# Reading an antibody interface on a rhodanese domain

An arginine sits on a helix of the target, a rhodanese domain-containing protein from an unclassified Pedobacter, with acidic and hydrophobic side chains nearby. The binder is an antibody Fv. All structures and outcomes here are computed predictions, and real binding may differ.

Target: MGEADITEIGGEELSVLMESSATLVVDVRELSELPKLNPKVIRQVPMSKFNTYLQTDIPQKNIVLLCQHGIRSVTAAEALNDKYGNTKNIYSLKGGIAKWQNYLKEVQR

Starting design: VH: EVQLQQSGTVLARPGTSVKMSCKASGYDVTRRSLHWVKQRPGQGLEWIGSIRPSNGSTNYKQKFKGKAKLTAVTSASTAYMEVNSLTNEDSAVYYCTRNDKLVPFAYWGQGTLVTVSA VL: DIQMTQTTSSLSASLGDRVTIGCRASQDISTDLNWYQQKPDGAVRLLIYYATYLQSGVPSRFSGSGSGTHFSLTISNLEQEDIGTYFCHQTYSHPRTFGSGTKLEIK

The two are predicted to dock like this:
């Protein structure tokens, strides 16, 4: 049984994953946090509401979680991986928005 | 139930090394990082670093790089921390801990007391 | 590193009292603040995560509030089992850091 672990990725790999319609990117920051990201491209599901989100069915094969510094997103990724470890690839953006802001600007266009 | 069971008390001399263990049960050890926390007598808690057992990836607080070494043996569901070049400043209780679901540091080991004395 | 300050190091209170323990972050950490209790025997447990959420199995007399840089843990109707040291903990930015702790004693 190979339930895969989550994978921490950088902005370059994020850009590649986002070329696929099978990829969902989730921002787990609270709504008041800055900078704001484009909700048409990056779905926002705050940590405070993430338990409810865990109850929903996510159709995408690849799920990338991000936050400001890459700590909260690992926690959220681990929770998703408990549910999807055999069926989906779960990623967290290492270093978060703070490290990868330029890549995030490009992928949001 | 998730349990983190740590190795017993260590009495050590300055300049030596100590290797302590954190045995995980009740979950697949490859599914979460294990974190280590230091508490000197009468003082607060200090994060040392973490290891992701599935691939051995580590993160360290800067002051512990080269001082602490984190490893894991997934077949034994056990993480290890080695602290080298011991001084009195290393006398402390050392805890292992892990996240649960969305909750940081939800499970804690009982701690390992290390006493460094001449 | 983000400094977490608990200015009260020791606090004495009576059974049944309402006790408030403060924690201040050196920079905005949103709501990414947790509270832990350390019993006199050294055992540590999580009480509150993400500033305000009560951990499963923790009595409802515990509550947390705050965001940004100022946070509080409140214990209503203090009980004997609440003796211990309380630590705040930020998980917003690396490295994770704890407050220095507030020791709670019962008169």
């Amino acid at each position: 049984m190979g339930e895969a672990d989550i994978t921490e990725i950088g902005g370059e790999e994020l850009s590649v994953l986002m070329e696929s319609s099978a990829t969902l990117v989730v921002d787990v920051r609270e709504l008041s946090e800055l900078p704001k990201l484009n909700p048409k491209v990056i779905r926002q599901v705050p940590m405070s509401k993430f338990n409810t989100y865990l109850q929903t069915d996510i159709p995408q094969k690849n799920i990338v979680l991000l936050c400001q510094h890459g700590i909260r997103s690992v926690t959220a990724a681990e929770a998703l991986n408990d549910k999807y470890g055999n069926t989906k690839n779960i990623y967290s953006l290492k270093g978060g928005i703070a490290k990868w802001q330029n890549y995030l600007k490009e992928v949001q266009r | 139930e998730v349990q983190l069971q740590q190795s017993g008390t260590v009495l050590a001399r300055p300049g030596t090394s100590v290797k302590m263990s954190c045995k995980a049960s009740g979950y697949d050890v490859t599914r979460r990082s294990l974190h280590w926390v230091k508490q000197r007598p009468g003082q607060g808690l200090e994060w040392i670093g973490s290891i992701r057992p599935s691939n051995g990836s580590t993160n360290y607080k800067q002051k512990f790089k080269g001082k602490a070494k984190l490893t894991a043996v997934t077949s034994a569901s056990t993480a290890y921390m080695e602290v080298n070049s011991l001084t009195n400043e290393d006398s402390a209780v050392y805890y292992c801990t892990r996240n649960d679901k969305l909750v940081p540091f939800a499970y804690w080991g009982q701690g390992t007391l290390v006493t460094v004395s001449a | 590193d983000i400094q977490m300050t608990q200015t009260t190091s020791s606090l004495s209170a009576s059974l049944g009292d309402r006790v408030t323990i403060g924690c201040r972050a050196s920079q905005d950490i949103s709501t990414d603040l947790n509270w832990y209790q350390q019993k006199p025997d050294g055992a540590v447990r999580l009480l509150i995560y993400y500033a305000t959420y009560l951990q499963s199995g923790v009595p409802s007399r515990f509550s947390g509030s705050g965001s940004g840089t100022h946070f509080s843990l409140t214990i209503s109707n203090l009980e004997q089992e609440d003796i211990g040291t309380y630590f705040c903990h930020q998980t917003y930015s690396h490295p994770r850091t704890f407050g220095s702790g507030t020791k709670l004693e019962i008169k």

H: and L: mark the antibody's heavy and light chains, and unprefixed residues belong to the target. Numbering is sequential along each chain. Each round is compared with the parent, the best design so far.

## CDR-H3 and the surrounding loops

What does H:P104L do in round 1?

Prediction: It is expected to hurt badly. This CDR-H3 proline has no stable target contact, yet with leucine the antibody cannot be placed reliably. Proline restricts the backbone, so it may hold the loop in shape.

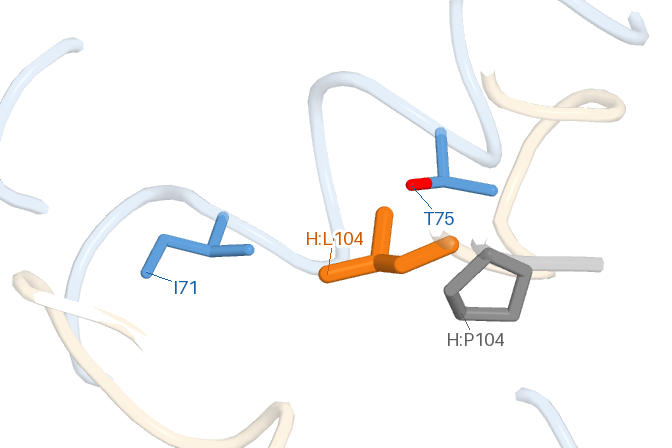
H:P104L laid onto the parent's pose near I71 and T75, with the old side chain gray, the new one orange and target residues blue. Only one of the repeated predictions is pictured each time, with dashes for its possible hydrogen bonds; a bond that most other predictions lack is treated as absent in the text.

How does H:T30L + L:Y50M + L:S93D fare in round 2?

Prediction: It is predicted to bind better and becomes the parent. Aspartate at L:93 keeps serine's contact with H69 and adds a hydrogen bond, a natural pairing with histidine. Methionine at L:50 retains only M47, giving up tyrosine's wider packing and hydrogen bonds to E30 and R72. H:30 grazes D5 either way. No single change can take the credit.

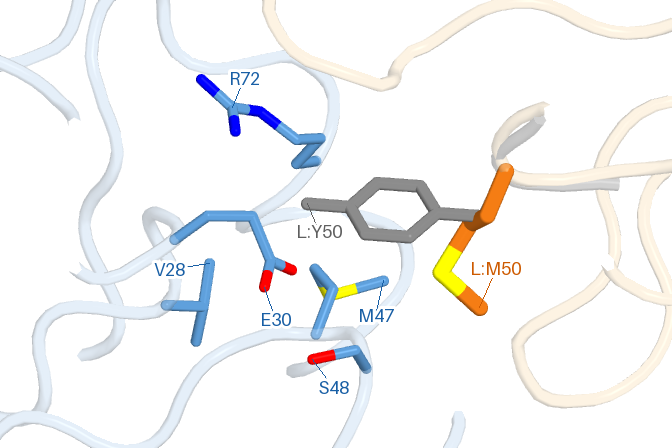
L:Y50M with E30, M47, S48 and R72.

What follows from H:N55K + L:M50Y in round 3?

Prediction: The pair is predicted to impair binding. Lysine in CDR-H2 brushes D5, I6 and T7, where asparagine had no steady contact. The restored tyrosine rests on M47, as methionine does, without regaining its hydrogen bonds.

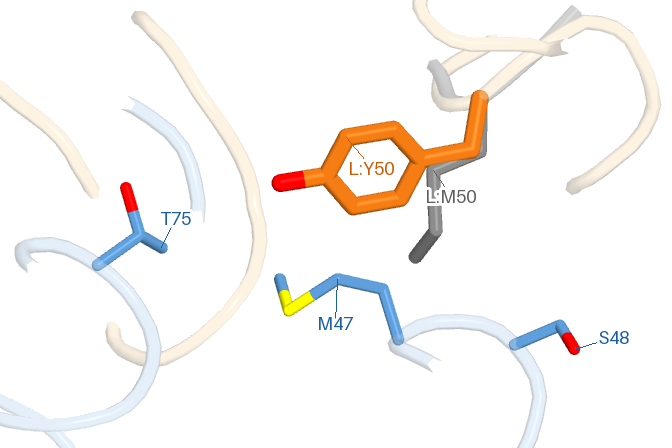
L:M50Y with M47, S48 and T75.

And H:N55K alone, in round 4?

Prediction: This is expected to be a weaker binder than the parent, so lysine could account for round 3. It forms no salt bridge with D5, and H:R31 loses its packing there in both rounds. Perhaps another positive charge crowds this arginine-rich region.

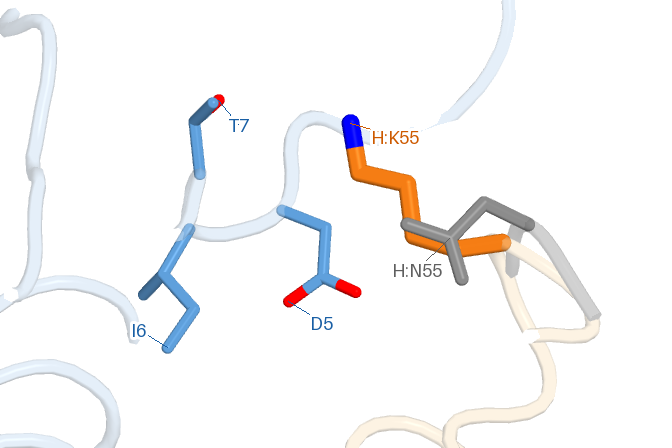
H:N55K with D5, I6 and T7.

## The hydrophobic patches

What does H:L102I + L:R96Q bring in round 5?

Prediction: Binding is expected to stay about level, and the parent stands. Isoleucine in CDR-H3 keeps M47, F50 and N51 but loses A79. Glutamine in CDR-L3 only skims I71, which arginine lay against. Together, these losses seem tolerable.

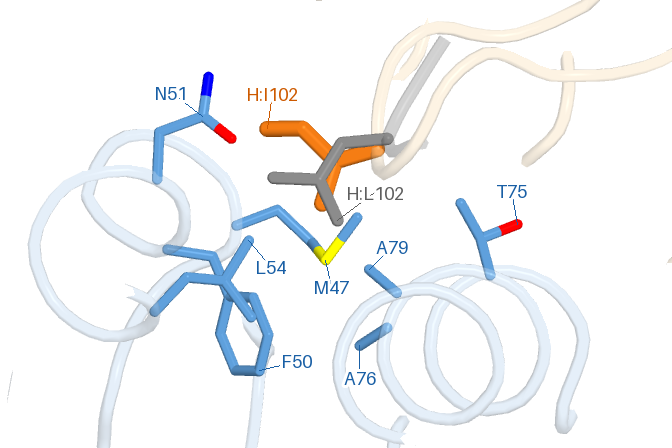
H:L102I with M47, F50, N51 and A79.

How does L:T91Y + L:R96L compare in round 6?

Prediction: It is predicted to improve binding and is carried forward. Both new CDR-L3 side chains merely graze I71, so direct contacts explain little. Elsewhere, H:N99 gains a hydrogen bond to E78 and H:L102 reaches L54, suggesting that the neighboring loop settles differently.

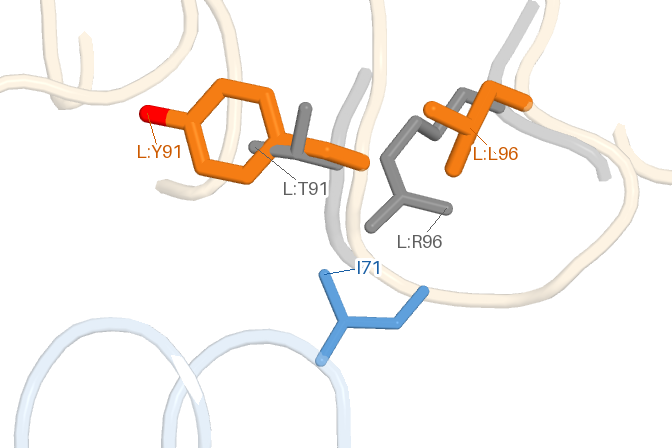
L:T91Y + L:R96L beside I71.

What happens with H:L30T + H:N99G + L:M50Y in round 7?

Prediction: Little difference in binding is expected, and the parent stays. Glycine gives up hydrogen bonds to T75 and E78, tyrosine keeps M47 but loses S48, and H:30 still grazes D5. Undoing two round 2 changes at no net cost points toward L:D93 as the useful one, though the glycine clouds the comparison.

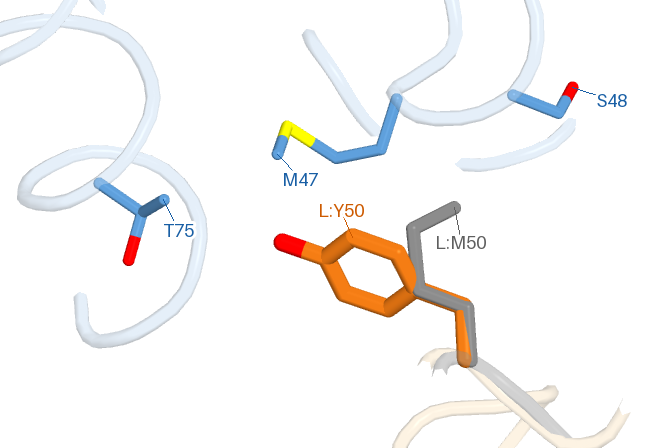
L:M50Y with M47, S48 and T75.

## CDR-L3 and the acidic flank

Where does H:Y27R + L:Y92V lead in round 8?

Prediction: The variant is predicted to bind far worse. The L:92 tyrosine lies against Q68, H69 and R72, while the smaller valine makes only glancing contacts. H:27 has no steady contact either way, but H:R31 loses packing and H:R32 its salt bridge to E78, so arginine may disturb CDR-H1. Either change could be responsible.

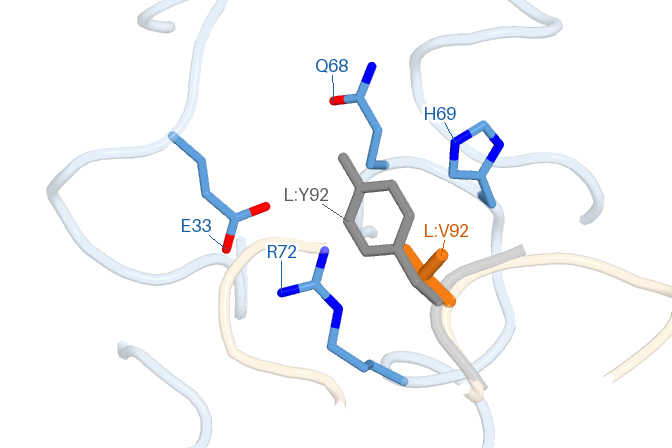
L:Y92V with Q68, H69 and R72.

What is the effect of H:R52Y in round 9?

Prediction: It is predicted to impair binding severely. This CDR-H2 arginine forms salt bridges with both D5 and E78. Tyrosine packs against D5, I6 and E78 but is uncharged, and H:R32 also loses its bridge to E78. Filling the space apparently cannot replace pairing the charges.

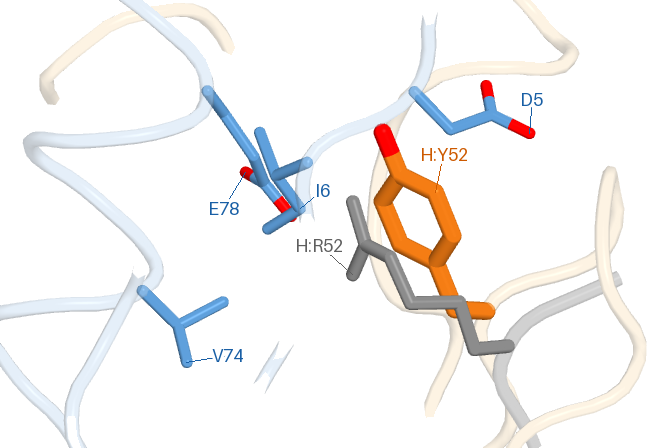
H:R52Y with D5, I6 and E78.

How does H:L102V + L:D93T do in round 10?

Prediction: A much weaker binder is expected. The shorter valine keeps F50 and N51 and picks up M47, but loses L54, T75 and A79. Threonine touches H69 without aspartate's hydrogen bond. Both losses plausibly contribute.

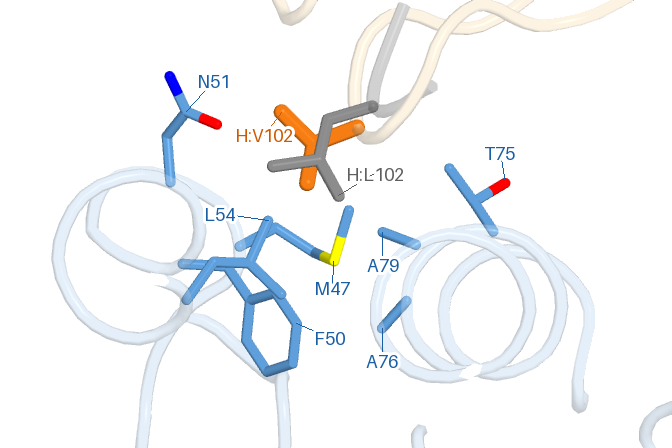
H:L102V with M47, F50, N51, L54, T75 and A79.

What comes of L:Y53L + L:Y92H in round 11?

Prediction: Binding is expected to be roughly unchanged, so the parent remains. L:53 loses only a faint touch on S48. Histidine at L:92 packs against H69 alone, dropping Q68 and R72. A flat ring may be enough here, which would fit the valine result.

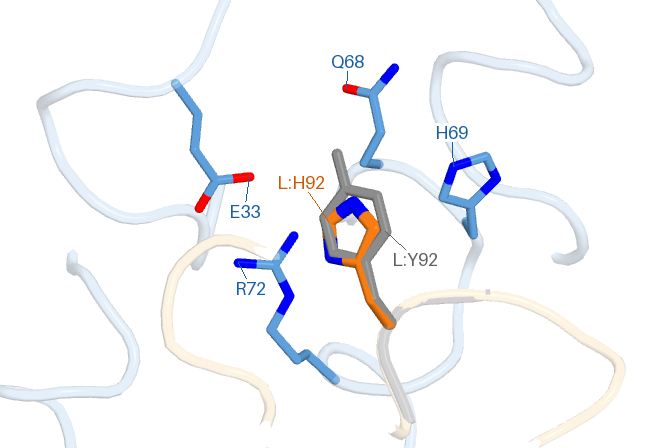
L:Y92H with Q68, H69 and R72.

What about H:R31F + H:R32K in round 12?

Prediction: It is predicted to bind about as well and is not kept. In CDR-H1, phenylalanine trades a hydrogen bond to the E3 backbone for packing along E3, A4 and D5. Lysine keeps the D82 salt bridge and still touches E78, without bridging to it. H:31 seems not to need a charge.

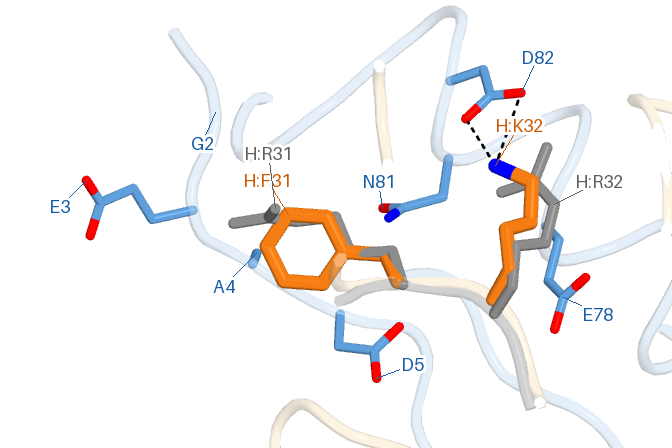
H:R31F + H:R32K with E3, A4, D5, E78 and D82.

## Around R72 and the rim

What does L:Y91W + L:D93E do in round 13?

Prediction: The pair is expected to hurt. Tryptophan packs against R72, where tyrosine only grazed I71, and glutamate keeps the hydrogen bond to H69. The contacts do not explain the decline, though either larger side chain might strain CDR-L3.

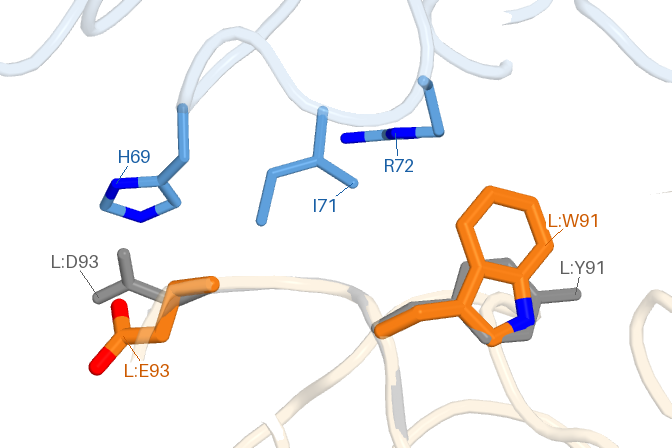
L:Y91W + L:D93E with H69, I71 and R72.

How does L:Q55H turn out in round 14?

Prediction: It is expected to leave binding much the same, and the parent holds. Neither side chain at this CDR-L2 position steadily contacts the target, which probably explains the indifference.

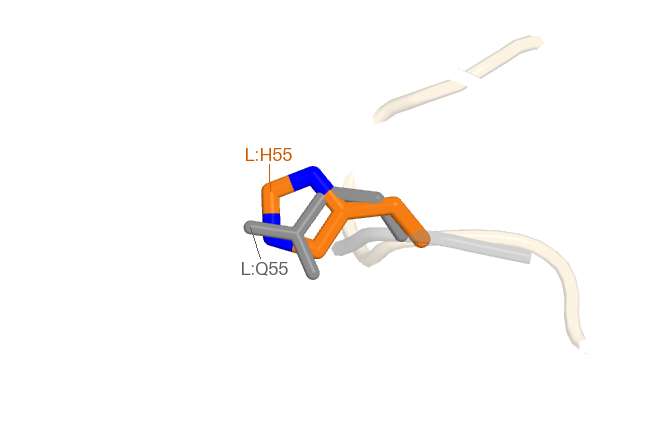
L:Q55H, with no target residue close enough to draw.

What results from L:D32A in round 15?

Prediction: It is expected to help and becomes the parent. Alanine in CDR-L1 loses aspartate's salt bridge to R72 but still packs against it, and L:Y91 now does too. Stripping water from a carboxylate is costly, and this bridge may not repay that cost.

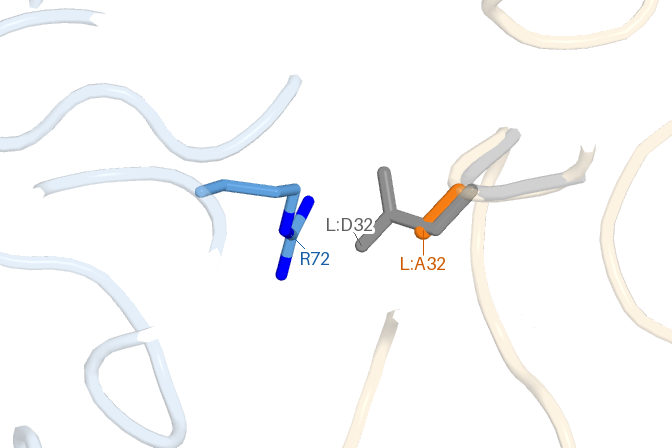
L:D32A beside R72.

How does H:D28Y + L:T31L + L:D93S fare in round 16?

Prediction: It is predicted to bind worse. Tyrosine replaces a like-charge encounter with D82 by packing, and leucine rests on E30, which threonine only brushed. Serine, however, loses the hydrogen bond to H69. That loss may outweigh the gains, although the changes are not tested separately.

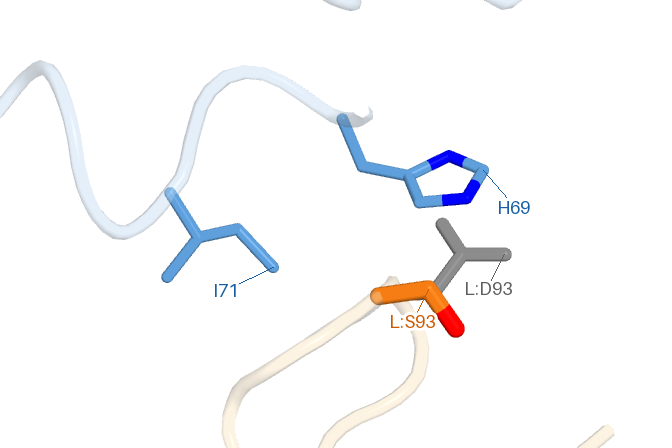
L:D93S with H69 and I71.

## The whole interface

The best design comes from round 15 and is predicted to bind far better than the start. It carries H:T30L + L:D32A + L:Y50M + L:T91Y + L:S93D + L:R96L.

Final design: VH: EVQLQQSGTVLARPGTSVKMSCKASGYDVLRRSLHWVKQRPGQGLEWIGSIRPSNGSTNYKQKFKGKAKLTAVTSASTAYMEVNSLTNEDSAVYYCTRNDKLVPFAYWGQGTLVTVSA VL: DIQMTQTTSSLSASLGDRVTIGCRASQDISTALNWYQQKPDGAVRLLIYMATYLQSGVPSRFSGSGSGTHFSLTISNLEQEDIGTYFCHQYYDHPLTFGSGTKLEIK

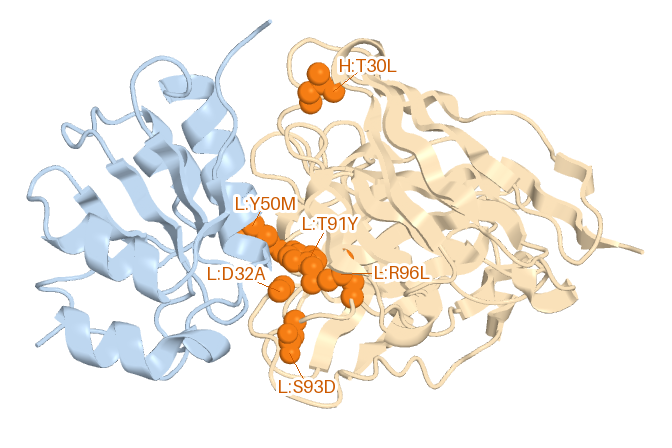
The final complex, with the target pale blue, the binder pale orange and side chains that differ from the start as orange spheres.

On the acidic flank, the predictions favor arginine at H:52, bridging D5 and E78, and a positive residue at H:32 facing D82. The patch around F50, L54 and A79 appears to suit leucine at H:102, with isoleucine tolerated and proline kept at H:104.

Around H69, they favor a ring at L:92 and aspartate at L:93, although both preferences rest on combined changes. Opposite R72, a small neutral residue at L:32 is preferred to the salt bridge. Near I71, tyrosine at L:91 and leucine at L:96 are favored as a pair.

The clearest changes to avoid are H:P104L, H:R52Y and H:N55K. Valine at H:102 or L:92 and tryptophan at L:91 are suspect, with the blame less certain.